Side-chain swaps in a minibinder against a RimJ/RimL family N-acetyltransferase

The target was a bacterial RimJ/RimL family protein N-acetyltransferase.

Target sequence: MFLTTERLTVRRFRADDAAVFAAYRSLPEVARYQSWDAPYPLDQAIEAVRDFAAGDPDAPGWFQYAIDRDGELIGDIGVNLYDNLRQAELGFTLDPRYQGQGYATEAVGALIDHLFRQRDLHRISAECDARNGPSARLLERLGFRREGRRVENSWFKGEWADDLLFGLLAKDRIS

Starting binder sequence: MIKETIKELKEKYPELTVKRLDYPNGYVALIFSLPEPSEDFENAILEKSEKKVPLPYTINGKYHIFFGPISEEELDV

Modelled complex:
Amino acid sequence: MFLTTERLTVRRFRADDAAVFAAYRSLPEVARYQSWDAPYPLDQAIEAVRDFAAGDPDAPGWFQYAIDRDGELIGDIGVNLYDNLRQAELGFTLDPRYQGQGYATEAVGALIDHLFRQRDLHRISAECDARNGPSARLLERLGFRREGRRVENSWFKGEWADDLLFGLLAKDRIS
Amino acid sequence: MIKETIKELKEKYPELTVKRLDYPNGYVALIFSLPEPSEDFENAILEKSEKKVPLPYTINGKYHIFFGPISEEELDV
Repeated sequence: MFLTTERLTVRRFRADDAAVFAAYRSLPEVARYQSWDAPYPLDQAIEAVRDFAAGDPDAPGWFQYAIDRDGELIGDIGVNLYDNLRQAELGFTLDPRYQGQGYATEAVGALIDHLFRQRDLHRISAECDARNGPSARLLERLGFRREGRRVENSWFKGEWADDLLFGLLAKDRIS
Repeated sequence: MIKETIKELKEKYPELTVKRLDYPNGYVALIFSLPEPSEDFENAILEKSEKKVPLPYTINGKYHIFFGPISEEELDV
């Protein structure tokens, strides 16, 4: 299913996304606070994109959405739908070529509105490394409340790191 | 320079397409596409890459070589 915004489409991954996906995941600043290491191997990207394309966004668990501008992958949004089908966790990555133009806010915001209106979610949560200022600021722009900080909660890339916790309720995003 | 090599390769391989991804902070990735594998083409790219190895792959029935991301400084060496 496609979501269309002013400038973007939020779509399913496809096989020819793999090279661009590997490329932006391989940049050190993109990987810095994420679960993968740079460089991100292309064979791993091919496999991941195939698995994302075969996923079911209506089932509990992770599903990865592609952010598309003019036919090209520019980033991705992961949604972890909980078993109760009323809550989800999200994460996102934007290709640095497209930063600073409001694309992440536009795409993530549209998907959030879809999840609340069409999927009847009650709450969406997100977490980020406390040092990841850009992600924290984007979540706040989208209306997420900062709900807490877990001090040294994550052993992450050779060190203990703090987690920032964010939440957003349907009643606070849509009326 | 890899830019001049790309020009020469496009002349030699008329079906060659090249996608260049220019990132902030001077990082670049290149995706080369041909209908069929070419050892001569791979060697030409390898000669310019020095310490980076091109990664050939096949997607949608076409032969591709993924190169990078590398710094623009490394690309010019």

Every structure and every effect on binding described here was predicted by computation, not measured.

1. The first variant put methionine in place of the binder's Lys19, leucine in place of Ala29 and leucine in place of Phe66. By the model, it was less likely to bind than the starting design, which remained the reference. Lys19 had formed a salt bridge with the target's Glu72, Ala29 had grazed target Ala23, and Phe66 had rested against target Ala19, Ala23 and Leu42. The variant could not be placed reliably, so its contacts were unknown. Losing the charge or the aromatic ring may have mattered, but the swaps could not be judged separately.

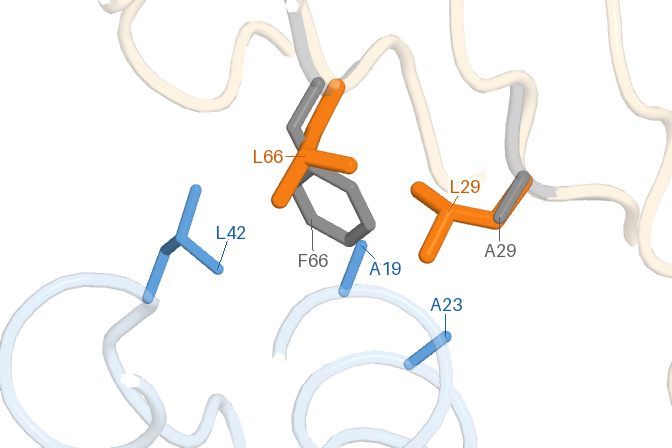
Leucines replacing Phe66 and Ala29, overlaid on the earlier pose near target Ala19, Ala23 and Leu42, with old side chains gray, new ones orange and target residues blue. These views use one predicted model apiece and draw its polar contacts as dashes; a bond that most other predictions lack is treated as absent in the text.

2. Phenylalanine in place of the binder's Ala29, with glutamine in place of Pro56, brought a large predicted gain and became the reference. Where the small alanine on the second strand had hardly reached target Ala23, the ring lay against target Ala23, Ser26 and Leu27. Binder Pro69 gave up its contacts with Ala23 and Ser26, while binder Leu21 picked up target Val20. Position 56 made no lasting contact before or after. Fuller coverage of this largely nonpolar patch was the likeliest explanation, although Phe29 was not tested alone.

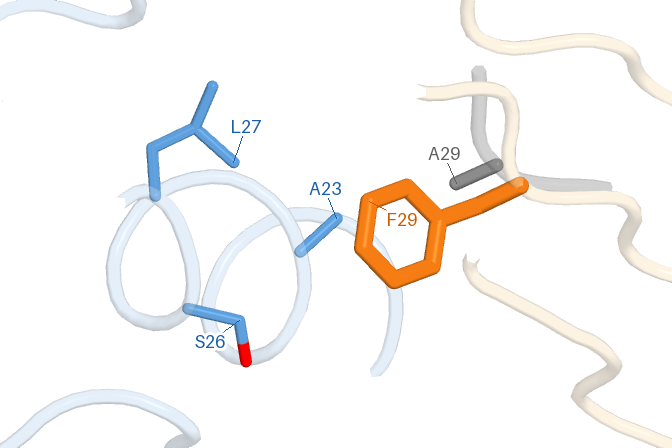
Phenylalanine in place of Ala29, with target Ala23, Ser26 and Leu27.

3. With asparagine in place of Tyr27 and valine in place of Ile31, the binder showed a predicted loss, and neither swap was kept. On the second strand, Tyr27 had leaned on target Pro28, whereas asparagine met target Leu27. Ile31 had sat against target Ala19, which the shorter valine only brushed. Binder Asn25 gained a hydrogen bond to target Glu29, evidently without making up the difference. Valine has one carbon fewer than isoleucine, so looser packing over Ala19 was a plausible cause.

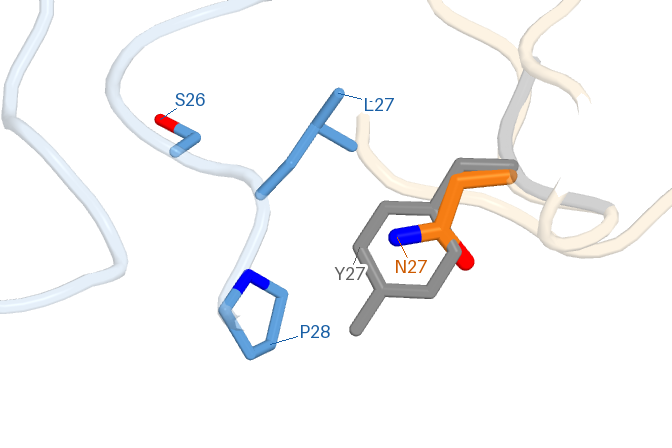
Asparagine in place of Tyr27, with target Ser26, Leu27 and Pro28.

4. Next the binder received tyrosine in place of Glu47, glutamate in place of Ile59 and tyrosine in place of Glu74. This variant was less likely to bind in the model and was set aside. Of these positions, only 59, on the third strand, touched the target, with isoleucine resting on target Ala15 and Asp16. Glutamate made a hydrogen bond to the backbone of Asp16, but it lost Ala15 and brought its negative charge close to the aspartate's. Repulsion and lost nonpolar contact probably outweighed the new bond.

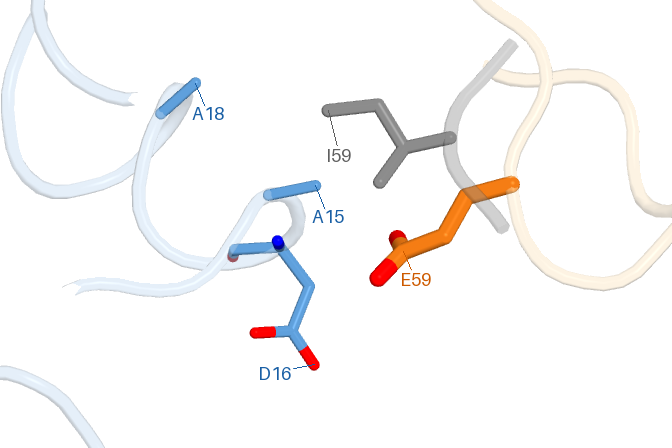
Glutamate in place of Ile59, with target Ala15, Asp16 and Ala18.

5. Arginine in place of Lys19 and lysine in place of Leu21, both on the binder's first strand, produced a large predicted loss, leaving the reference unchanged. Lys19 had paired with target Glu72, and Leu21 had lain against target Val20. No dependable binding position emerged for the variant. Arginine preserves the positive charge, whereas lysine at 21 introduces a charge where a nonpolar side chain had met a valine. That made the second swap the stronger suspect, on chemical grounds alone.

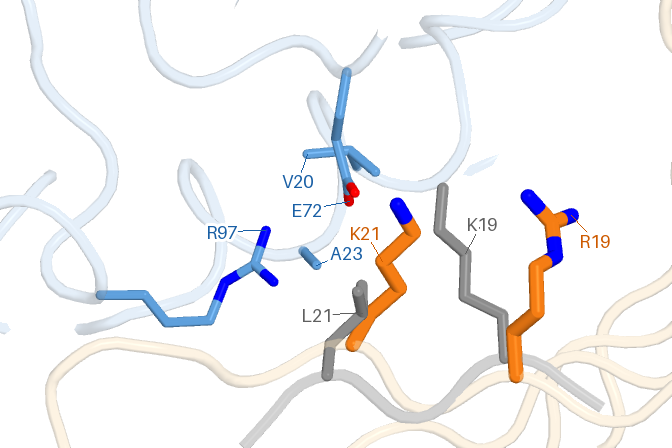
Lysine replacing Leu21 and arginine replacing Lys19, overlaid on the earlier pose near target Val20, Ala23, Glu72 and Arg97.

6. This variant carried leucine in place of the binder's Ile45, tyrosine in place of Glu47 and aspartate in place of Ser71. Predicted binding was essentially unchanged, and the reference was retained. Positions 45 and 47 lay in the second helix and position 71 in a loop. None engaged the target consistently with either side chain, which fitted the neutral result.

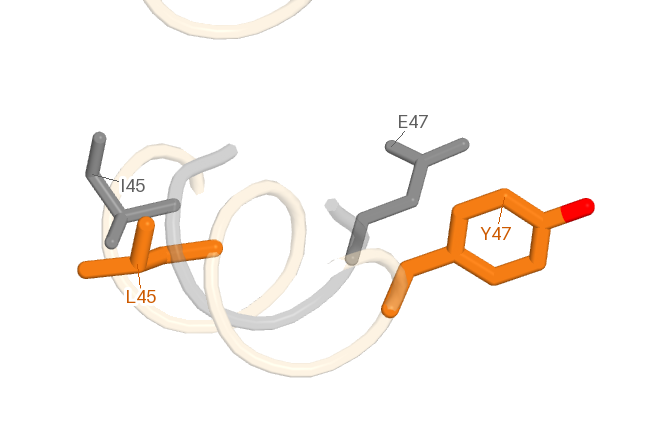
Leucine in place of Ile45 and tyrosine in place of Glu47, with no target residue near enough to draw.

7. Aspartate in place of Pro24 and tyrosine in place of Phe66 made the binder far less likely to bind, by the model, and both were dropped. Pro24, in a loop, had nestled against target Pro96. Phe66, on the fourth strand, had covered target Ala19, Ala22, Ala23 and Leu42. The variant's placement was too uncertain to read new contacts from. A hydroxyl group may have been unwelcome among those nonpolar side chains, and aspartate would offer neither proline's rigidity nor its hydrocarbon ring. Either swap could have been responsible.

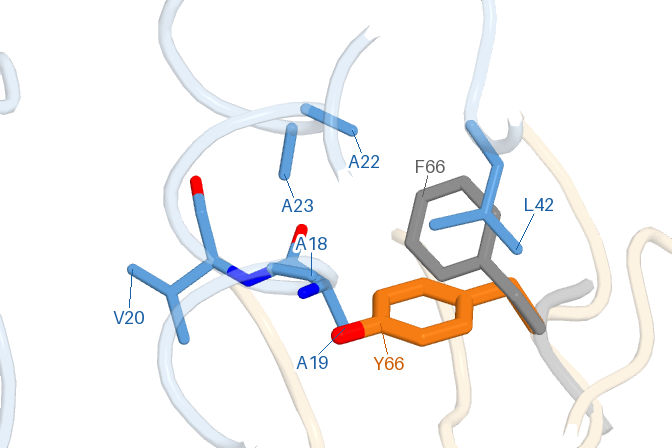
Tyrosine replacing Phe66, overlaid on the earlier pose near target residues including Ala19, Ala22, Ala23 and Leu42.

8. The binder was given isoleucine in place of Leu16, tyrosine in place of Glu47 and arginine in place of Lys48. The result was a predicted gain, and all three swaps entered the reference. Neither the loop position 16 nor the helix positions 47 and 48 held a contact with the target, before or after, so the interface did not explain the gain. Tyr47 had already appeared in one losing and one neutral variant and could not be credited on its own.

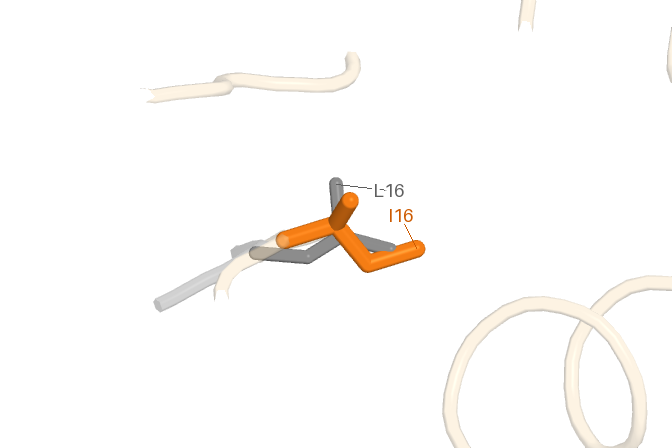
Isoleucine in place of Leu16, with no target residue within drawing range.

9. Serine in place of Tyr27, lysine in place of His64 and aspartate in place of the binder's own Glu72 made binding more likely in the model. This variant became the reference. Tyr27 had lain against target Leu27 and Pro28, while serine only skimmed Leu27, and the other two positions stayed clear of the target. A gain with less contact had no obvious explanation. It did show that the ring at 27 was dispensable here, which strengthened the suspicion that Val31 had contributed to the loss in variant 3.

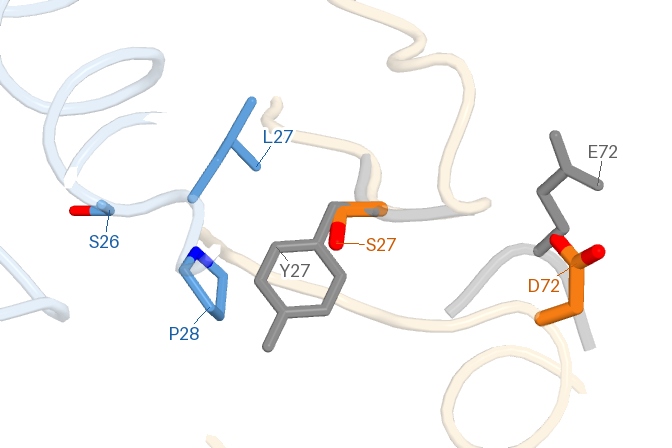
Serine in place of Tyr27 and aspartate in place of binder Glu72, with target Ser26, Leu27 and Pro28.

10. A predicted gain followed from leucine in place of the binder's Ile45 and aspartate in place of Glu73, and both were carried forward. These conservative swaps, in the second helix and a loop, involved no persistent target contact and left the cause unclear. Leucine generally suits a helix better than isoleucine, but Leu45 had also been part of neutral variant 6, so any benefit may have depended on the accompanying residues.

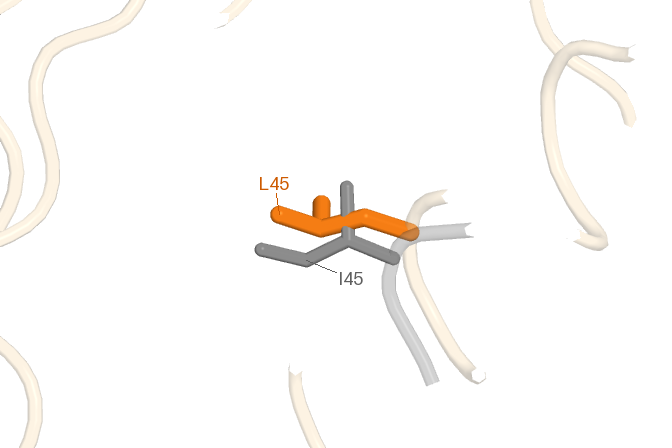
Leucine in place of Ile45, with no target residue close enough to show.

11. Glutamate in place of both Ile59 and Ile65 left the binder much less likely to bind, according to the model, and the reference stood. Position 59 lost its hold on target Ala15 and Asp16, while position 65, previously out of contact, just reached target Leu42. The binder moved on the target. Its Phe29 gained target Leu27, but its Leu55 and Tyr57 came away from target Leu42, and Tyr57 also left target Ile46. Charging two nonpolar strand positions appeared to have loosened this edge of the interface.

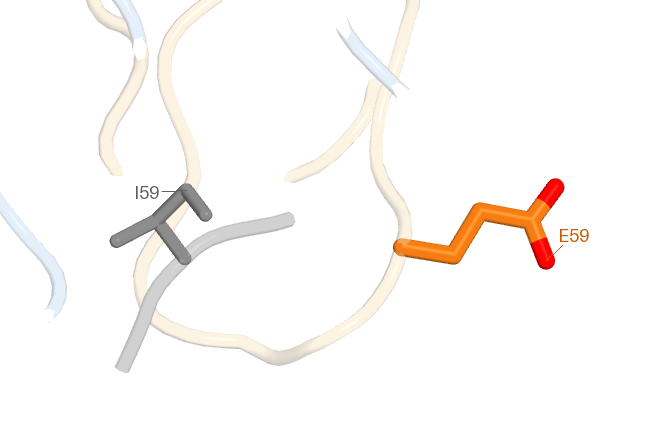
Glutamate in place of Ile59, with the old binder overlaid on the new pose and no target residue near enough to draw.

12. Here the binder had glutamate in place of Ile59, glutamate in place of Lys62 and aspartate in place of Ser71. The predicted loss was large, and the variant was discarded. Glu59 still touched target Asp16, with like charges close together, but no longer met target Ala15. Positions 62 and 71 made no regular contact in either form. All three swaps made the binder more negative, which may have been unfavorable near the target's acidic Asp16 and Asp17.

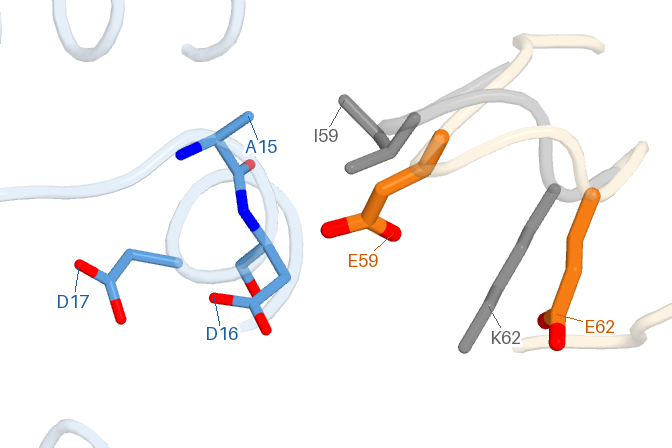
Glutamates in place of Ile59 and Lys62, with target Ala15, Asp16 and Asp17.

13. With glycine in place of Lys52 and tyrosine in place of Glu74, the binder was far less likely to bind in the model, so neither swap was adopted. Both loop positions lay outside the interface before and after, yet the binder settled differently. Its Phe29 gained target Leu27, while its Leu21 lost target Val20, Ile59 lost target Asp16 and Phe66 lost target Ala19. Glycine's flexibility might have unsettled the loop preceding the third strand, though an effect of Tyr74 could not be excluded.

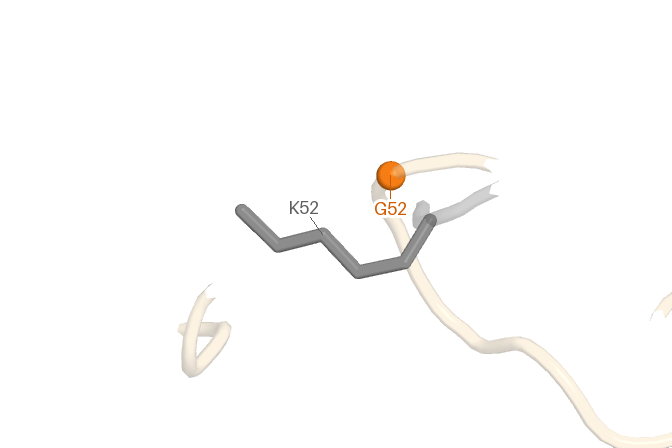
Glycine in place of Lys52, with the old binder overlaid on the new pose and no target residue in range.

14. Lysine in place of the binder's Ser33 and glutamate in place of Lys62 gave a large predicted loss, and the reference was kept. Neither original residue, on the second and fourth strands respectively, had maintained contact with the target, and the model found no convincing arrangement for the variant. Contacts therefore offered no explanation, although Glu62 had also been present in the large loss of variant 12.

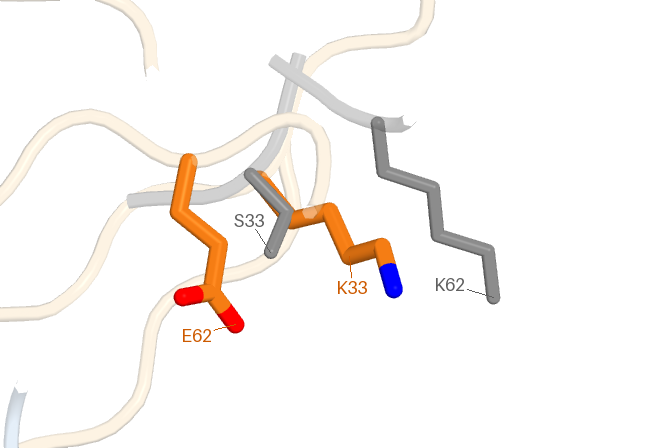
Glutamate replacing Lys62 and lysine replacing Ser33, overlaid on the earlier pose with no target residue near enough to show.

15. Isoleucine in place of Thr5 was combined with glutamate in place of both Ile59 and Ile65. By the model, this binder was much less likely to bind, and it was not kept. Position 5, in the first helix, stayed away from the target. Position 59 again lost target Ala15 and Asp16, and Glu65 only grazed target Ala19 and Leu42. Binder Gln56 gained contact with Leu42, including a hydrogen bond to its backbone, and Phe29 reached target Leu27. However, binder Leu55 and Tyr57 lost Leu42, and Leu21 lost target Val20. As in variant 11, the paired glutamates seemed to disrupt nonpolar packing.

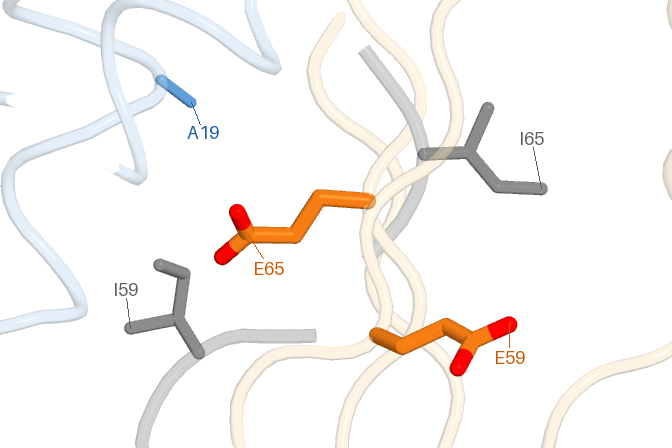
Glutamates in place of Ile59 and Ile65, with the old binder overlaid on the new pose near target Ala19.

16. The binder took lysine in place of Ser33, glutamate in place of Lys62 and tyrosine in place of Glu74. A large predicted loss resulted, and the reference held. None of these positions bore on the target directly, but the binder changed its seating. Its Gln56 met target Pro41 and hydrogen-bonded to the backbone of target Leu42. Meanwhile its Leu21 lost target Val20, Asn25 lost its packing against target Glu29, and Leu55 lost Leu42. The cause was presumably indirect, and adding Tyr74 had not rescued the pair from variant 14.

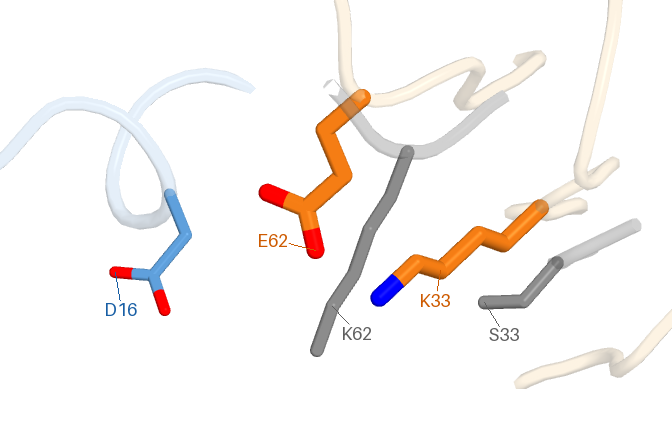
Glutamate in place of Lys62 and lysine in place of Ser33, with target Asp16.

17. Aspartate in place of the binder's Lys51 and glycine in place of Lys52 led to a predicted loss and were not retained. These neighboring loop positions had no sustained contact with the target in either design. Removing two positive charges or loosening the loop could have been responsible, but the contacts did not say.

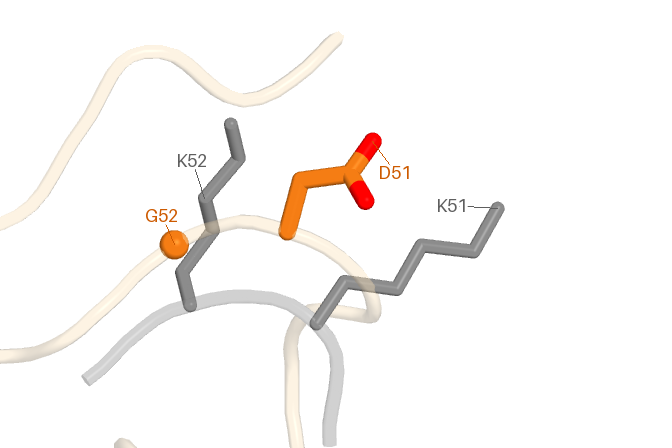
Aspartate in place of Lys51 and glycine in place of Lys52, with no target residue close enough to draw.

The best design was variant 10, which the model rated far more likely to bind than the start and placed on the target with confidence. It carried Phe29 and Gln56 from variant 2, Ile16, Tyr47 and Arg48 from variant 8, Ser27, Lys64 and Asp72 from variant 9, and Leu45 and Asp73 from variant 10.

Final binder sequence: MIKETIKELKEKYPEITVKRLDYPNGSVFLIFSLPEPSEDFENALLYRSEKKVPLQYTINGKYKIFFGPISDDELDV

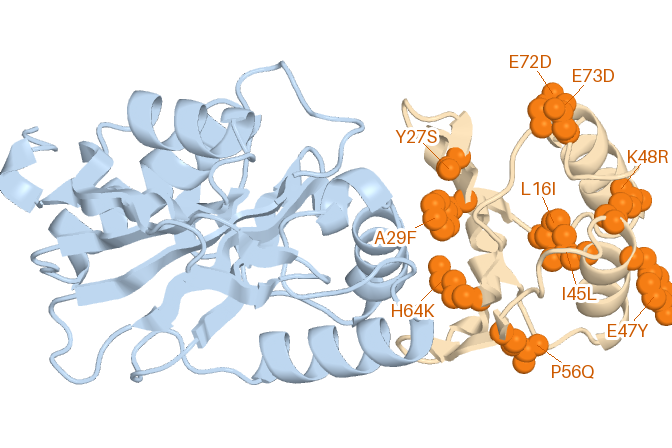
The whole final complex, with the target pale blue, the binder pale orange and side chains that differ from the start as orange spheres.

The predictions favored a binder that laid nonpolar strand residues across the target's alanine-rich helix. That meant phenylalanine at 29 over target Ala23, phenylalanine at 66 over target Ala19, Ala22, Ala23 and Leu42, and isoleucines at 31 over target Ala19 and at 59 beside target Ala15 and Asp16. At one edge, binder Leu55 and Tyr57 covered target Leu42, with Tyr57 also reaching target Ile46. At the other, binder Leu21 met target Val20 and Arg97, Pro24 met target Pro96, and Asn25 hydrogen-bonded to target Glu29. Binder Tyr23, which was never swapped, fitted among target Ala23, Tyr24, Leu27, Pro96 and Arg97 and hydrogen-bonded to target Asp95. A small serine sufficed at binder position 27, and the starting salt bridge from binder Lys19 was absent from the final interface.

The predictions disfavored acidic residues at binder positions 59 and 62, near target Asp16, and at 65. They also went against variants that placed a charge at 21 or 24, valine at 31, leucine or tyrosine at 66, glycine at 52, lysine at 33 or tyrosine at 74. Because every swap came with others, these cautions applied most securely to the combinations tried. Overall, the model favored close nonpolar packing, and new hydrogen bonds did not compensate when that packing was lost.